# Shaping a minibinder against the pilus assembly protein PilZ

A lone tyrosine, set in a loop between a glutamate and an arginine, marks this site on PilZ from a Leptospiraceae bacterium. Beside it, strands present a mix of hydrophobic and polar side chains to a helical, 64-residue minibinder. All structures and binding effects here are computed, and only experiments could confirm them.

Target: MENKRRYIRVRPHEWAPVEIQLNGVDFLDILYAEDISEGGARINVPHEFSGCTIDAAIDLVITLPEYRSFKARGRIRHVGNTRTAFGVEFISLEESSRQQLRGYVQEVHDSS

Starting binder: QSYFEEFLEFLATFDLTPKEAEFLEEQFEIQFESAEEGGVSPEALARLYRYMVRRALRIAARNQ

Every substitution is made in the binder, on the best design so far, and is compared with that design.

## Trial 1

Q: Binder Leu48, in helix 3, packs against target Leu28. What does Leu48→Asn do?

A: Computed binding goes down sharply, and no reliable pose emerges. A shorter, polar amide is probably a poor partner for the target's leucine.

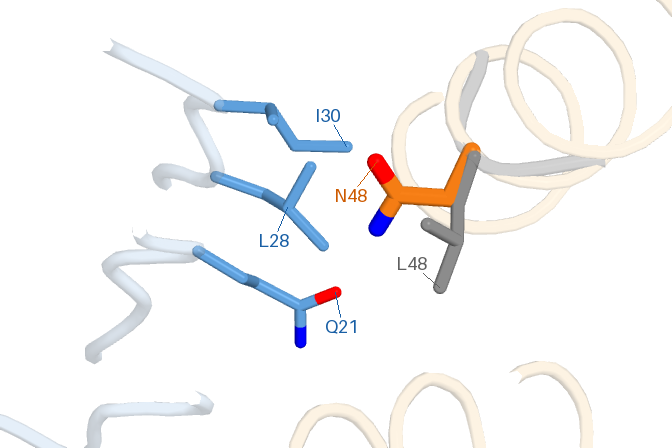
Leu48→Asn overlaid on the earlier pose near target Gln21, Leu28 and Ile30, with the old side chain gray, the new one orange and target residues blue. Here and below, any dashes link polar atoms that lie close in one sampled model; the discussion ignores those that don't recur across predictions.

## Trial 2

Q: In helix 2, Ala35 grazes target Gln21, Asn23 and Leu28, while Gly38 grazes target Asn23, Gly24, Val25 and Asp59. How do Ala35→Leu and Gly38→Asn fare?

A: The pair is predicted to destabilize the complex greatly, leaving its placement uncertain. Either larger side chain may crowd a close approach.

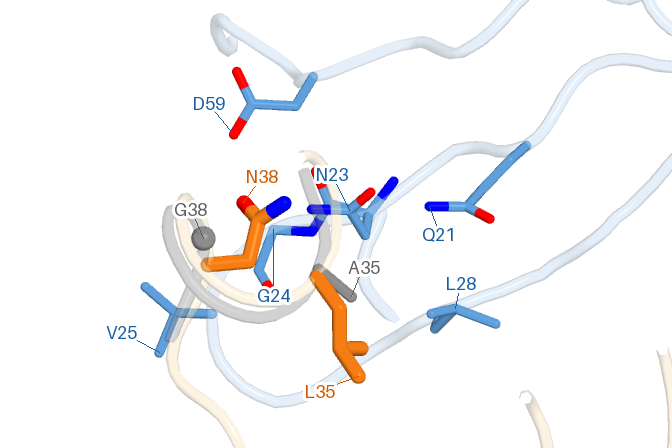
Ala35→Leu and Gly38→Asn overlaid on the earlier pose near target Gln21, Asn23, Gly24 and Leu28.

## Trial 3

Q: Binder Glu20 brushes target Tyr67, Phe23 packs against target Thr63 and Tyr67, and Gly38 lies near target Asn23. Binder Tyr51 hydrogen-bonds to target Glu19 and rests on target Ile30. What follows from Glu20→Ile, Phe23→Leu, Gly38→Leu and Tyr51→Phe?

A: Predicted binding is much weaker, with no dependable pose. Phenylalanine lacks the hydroxyl to bond with Glu19, but the other substitutions could matter as much.

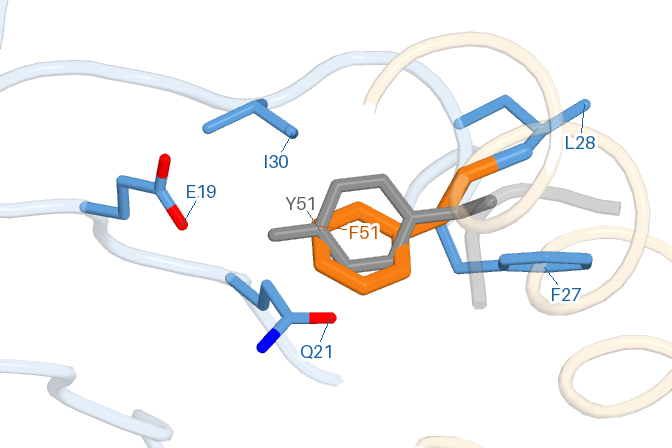
Tyr51→Phe with target Glu19, Gln21, Leu28 and Ile30.

## Trial 4

Q: Val40, in a binder loop, also leans on target Leu28. What happens with Val40→Glu?

A: It comes out far behind in the prediction, without a settled position. Pressing a charge against leucine likely costs hydration and offers nothing in return.

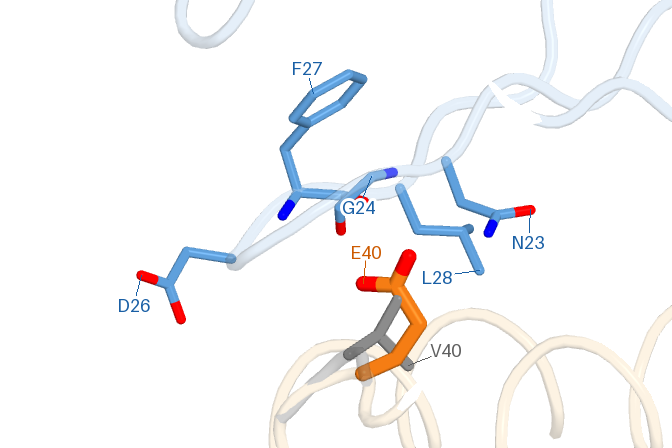
Val40→Glu overlaid on the earlier pose near target Asn23, Phe27 and Leu28.

## Trial 5

Q: Glu33, in helix 2, lies against target Lys71 and forms a salt bridge with it. What is the effect of Glu33→Phe?

A: It is predicted to diminish binding, and the pose becomes doubtful. A ring might cover the lysine's carbon chain, but it cannot balance the charge.

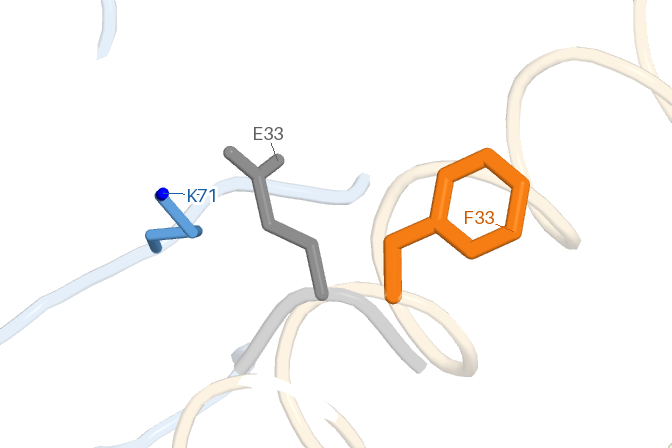
Glu33→Phe beside target Lys71.

## Trial 6

Q: Binder Ala35 sits near target Gln21, Asn23 and Leu28, and Arg55, in helix 3, pairs with target Glu19. What about Ala35→Phe with Arg55→Leu?

A: Computed binding goes down steeply, and no clear pose is found. Crowding at position 35, the loss of a salt bridge, or both could explain it.

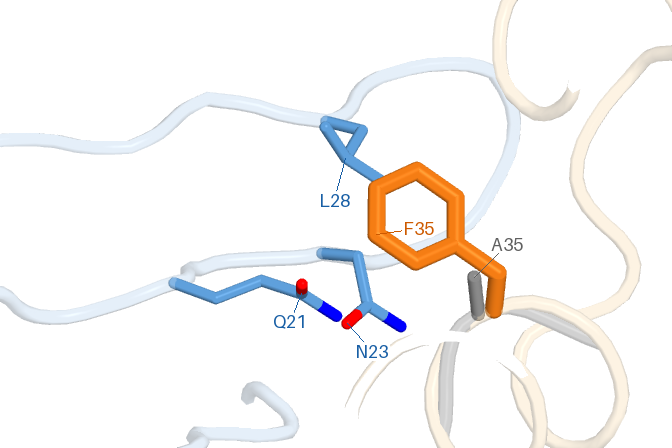
Ala35→Phe overlaid on the earlier pose near target Gln21, Asn23 and Leu28.

## Trial 7

Q: Binder Ile30, in helix 2, packs against target Val61, Ser69 and Lys71, while Val40 meets target Leu28. How do Ile30→Val and Val40→Gly do?

A: Predicted binding is far weaker and the docking unreliable. Valine trims only a methyl group, whereas glycine removes a whole side chain and loosens the loop. That makes glycine the likelier cause, though neither is tested alone.

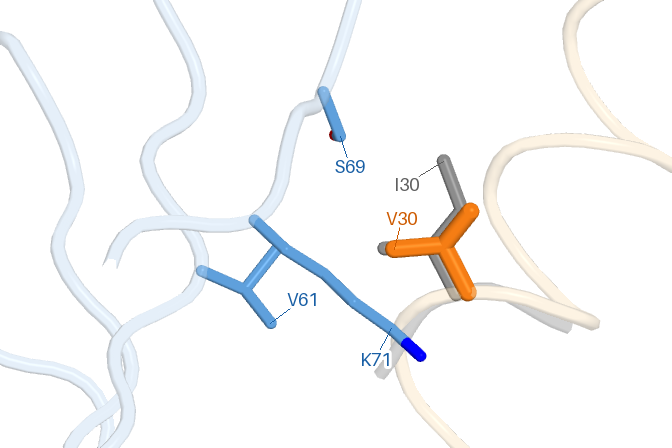
Ile30→Val with target Val61, Ser69 and Lys71.

## Trial 8

Q: With binder Ile30 on target Val61, Ser69 and Lys71, and Arg55 paired with target Glu19, what do Ile30→His and Arg55→Leu bring?

A: They are predicted to destabilize the complex severely, with no trustworthy pose. A polar ring may fit poorly against Val61, and leucine cannot make the salt bridge.

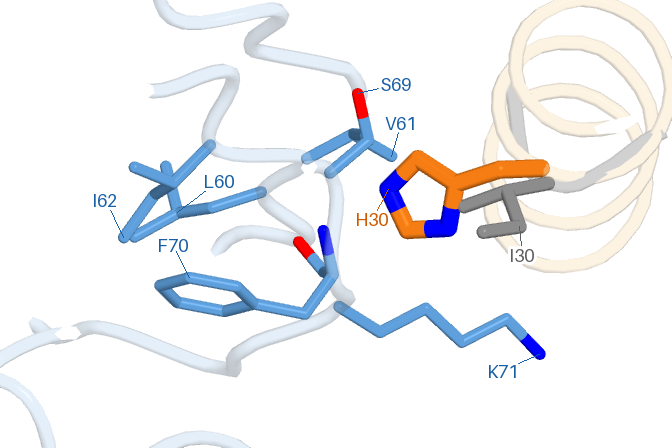
Ile30→His overlaid on the earlier pose near target Val61, Ser69, Phe70 and Lys71.

## Trial 9

Q: In helix 3, Tyr51 contacts target Glu19 and Ile30, and Ile59 just reaches target Tyr67. What comes of Tyr51→His and Ile59→Arg?

A: The pair is predicted to boost binding and is carried forward. His51 keeps both the hydrogen bond and the packing, while Arg59 grazes target Glu66, where its charge may help.

Binder Phe23 gains contact with target Arg68 and leaves Thr63, binder Glu26 forms a salt bridge with Arg68, and binder Lys19 leaves target Tyr67. The gain may partly reflect this resettling, and neither substitution can claim it alone.

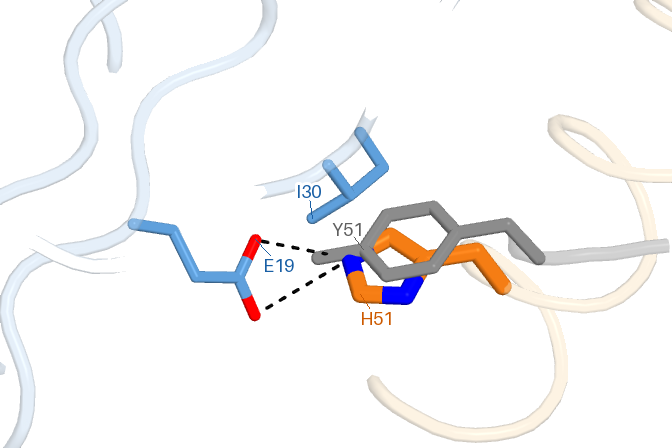
Tyr51→His with target Glu19 and Ile30.

## Trial 10

Q: Binder Gln27 hydrogen-bonds to the backbone of target Tyr67, Glu37 pairs with target Lys71, Gly39 has no lasting contact, and Arg55 pairs with target Glu19. What do Gln27→Pro, Glu37→Ser, Gly39→Lys and Arg55→Val do?

A: This variant comes out far behind in the prediction, its pose unresolved. Proline may distort helix 2, and the charges facing Lys71 and Glu19 are removed, so several causes are plausible.

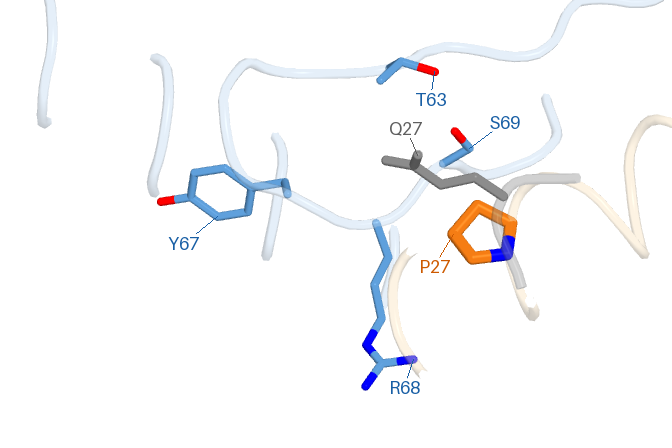
Gln27→Pro overlaid on the earlier pose near target Thr63, Tyr67, Arg68 and Ser69.

## Trial 11

Q: Glu26, in helix 2, now makes a salt bridge with target Arg68. How does Glu26→Gln fare?

A: Computed binding goes up, and the substitution is kept. Gln26 packs along Arg68 and hydrogen-bonds to the backbone of target Ser69. Binder Glu22 takes over the salt bridge, and binder Gln27 settles against target Thr63 and Ser69. The amide, which can donate hydrogen bonds, seems to add backbone contact while the arginine still has a partner.

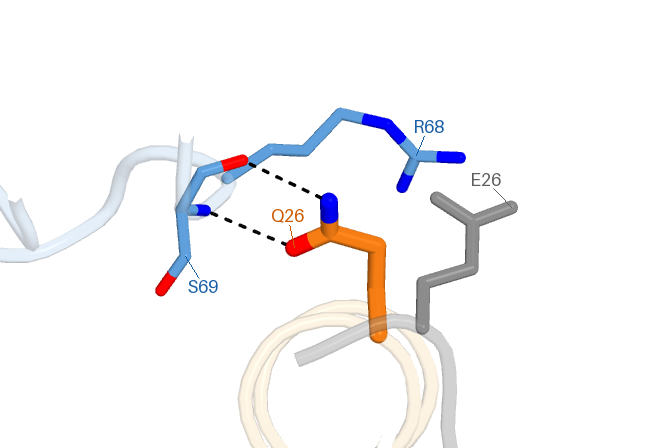
Glu26→Gln with target Arg68 and Ser69.

## Trial 12

Q: Binder Ser34 hydrogen-bonds to target Asn23, with Ala35 close by, Val40 meets target Leu28, and Arg62 pairs with target Glu66. What results from Ser34→Thr, Ala35→Val, Val40→Met and Arg62→Leu?

A: The set is predicted to diminish binding greatly, and no firm pose remains. Branched side chains at 34 and 35 may strain the helix or crowd the target, though the longer methionine or the lost charge could also be responsible.

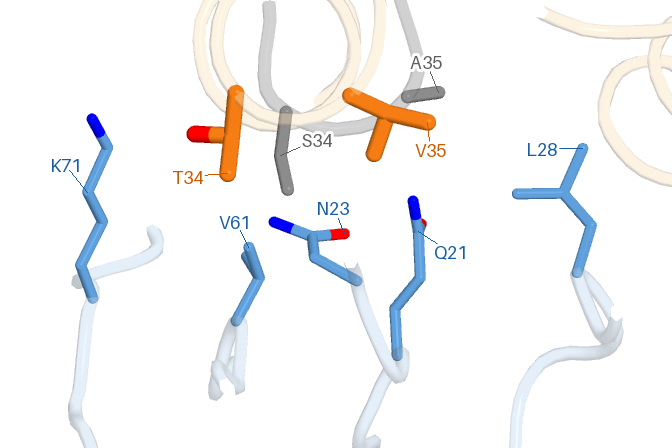
Ser34→Thr and Ala35→Val with target Gln21, Asn23, Leu28 and Val61.

## Trial 13

Q: Binder Gln27 contacts target Thr63, Tyr67 and Ser69, and binder Ile30 contacts target Val61, Ser69 and Lys71. Val53 has no regular partner, and Arg55 pairs with target Glu19. What about Gln27→Arg, Ile30→Val, Val53→Ala and Arg55→Lys?

A: Predicted binding is weaker. The substituted positions keep their contacts, but binder Leu48 loses target Leu28 and binder Arg62 loses target Glu66. Helix 3 may have shifted, although the contacts do not reveal which substitution is responsible.

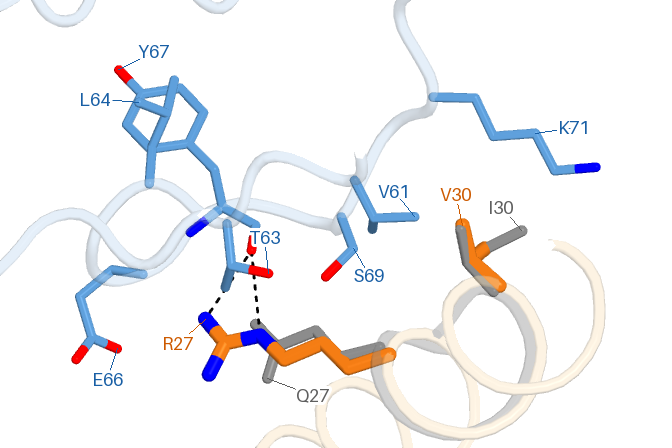
Gln27→Arg and Ile30→Val with target Val61, Thr63, Tyr67, Ser69 and Lys71.

## Trial 14

Q: Binder Ser2 makes no steady contact, Glu22 pairs with target Arg68, Gln31 packs against and hydrogen-bonds to target Gln21, and Gly38 skims target Asn23, Gly24 and Val25. What do Ser2→Thr, Glu22→Asp, Gln31→Ala and Gly38→Ser do?

A: They are predicted to stabilize the complex, and all are carried forward. Thr2 stays out of the interface, Asp22 holds the salt bridge, and Ala31 keeps only the backbone hydrogen bond to Gln21. Ser38 hydrogen-bonds to Asn23 and nestles against it and Gly24. A small hydroxyl side chain may fit where asparagine and leucine are too large, but none is tested alone.

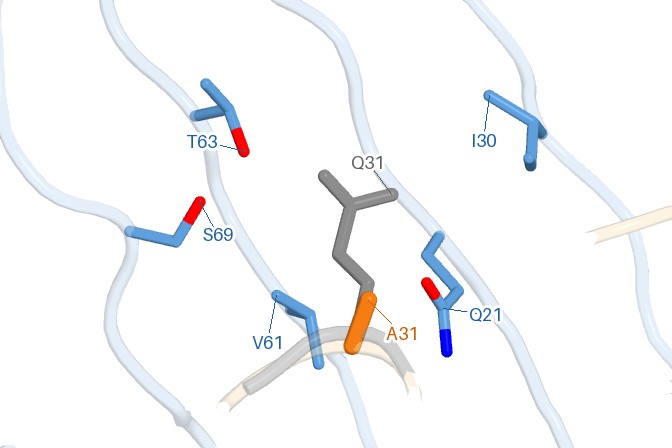
Gln31→Ala with target Gln21, Val61 and Thr63.

## Trial 15

Q: Binder Val40 rests on target Leu28, and Met52, in helix 3, has no consistent contact. How do Val40→Leu and Met52→Trp fare?

A: Computed binding goes down. Leu40 reaches target Asn23 as well as Leu28, and binder Leu48 gains target Gln21, but binder Ser38 loses target Gly24. Extra bulk may displace the end of helix 2, or Trp52, still without a target partner, may disturb the binder's fold.

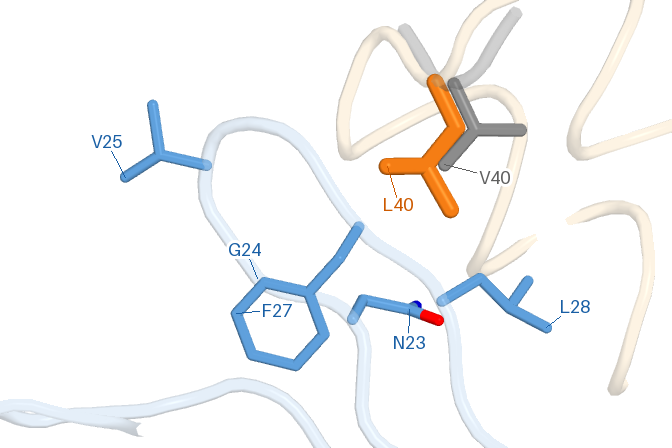
Val40→Leu with target Asn23, Gly24 and Leu28.

## Trial 16

Q: Asp15, in a binder loop, has no stable contact, and binder Ile30 covers target Val61, Ser69 and Lys71. What do Asp15→Asn and Ile30→Val change?

A: Predicted binding is about the same, so the best design so far stands. Asn15 stays clear of the target, while Val30 keeps the old contacts and adds target Phe70. Binder Ser38 gains a hydrogen bond to target Asp59 and binder Leu48 meets target Gln21, with no evident benefit. Valine appears tolerated, which suggests that its companions drive the losses in trials 7 and 13.

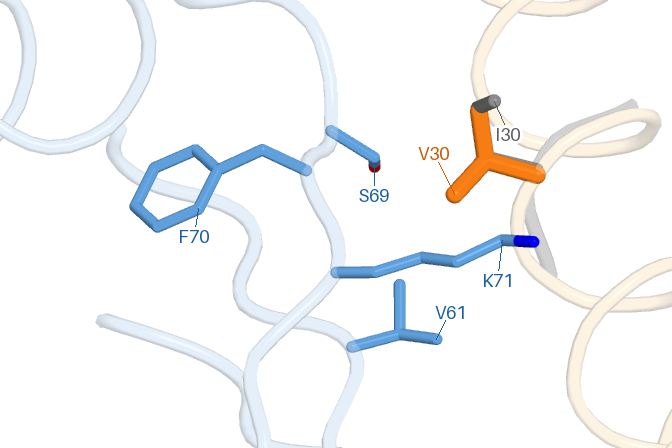
Ile30→Val with target Val61, Ser69, Phe70 and Lys71.

## What the target wants

The overall best design comes from trial 14. It carries Ser2→Thr, Glu22→Asp, Glu26→Gln, Gln31→Ala, Gly38→Ser, Tyr51→His and Ile59→Arg, and its predicted binding is far stronger than the starting binder's, with a confidently modelled interface.

Final binder: QTYFEEFLEFLATFDLTPKEADFLEQQFEIAFESAEESGVSPEALARLYRHMVRRALRRAARNQ

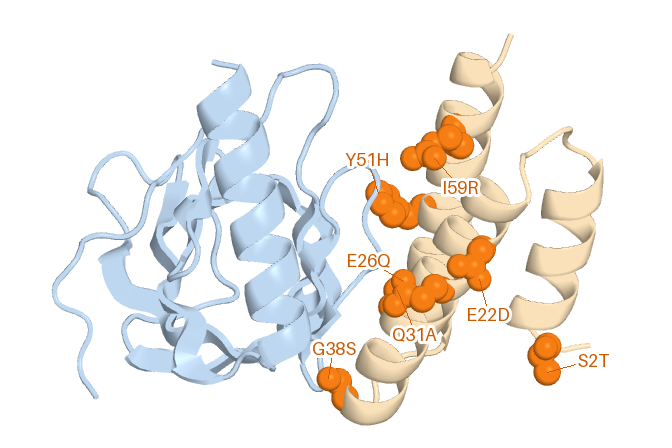
The final complex, with the target pale blue, the binder pale orange and side chains that differ from the start as orange spheres.

The predictions favor hydrophobic cover for target Leu28 from binder Val40 and Leu48, and isoleucine or valine at binder position 30 over target Val61. Around these, they favor matched charges: binder Asp22 for target Arg68, Glu33 and Glu37 for target Lys71, Arg55 and Arg58 for target Glu19, and Arg59 and Arg62 for target Glu66. Of these, only Glu33 is tested alone.

In the favored design, binder Gln26 and Gln27 bond to the target loop's backbone while Phe23 packs against that loop. Binder Ser34 and Ser38 bond to target Asn23, and His51 offers a polar ring to target Glu19 and Ile30.

The predictions argue most clearly against polar or charged side chains facing target Leu28, and against giving up the acid at binder position 33. More tentatively, since the evidence comes from combined substitutions, they disfavor enlarging binder Ala35 or Val40, going beyond serine at 38, removing the charge at 55, and placing proline in helix 2.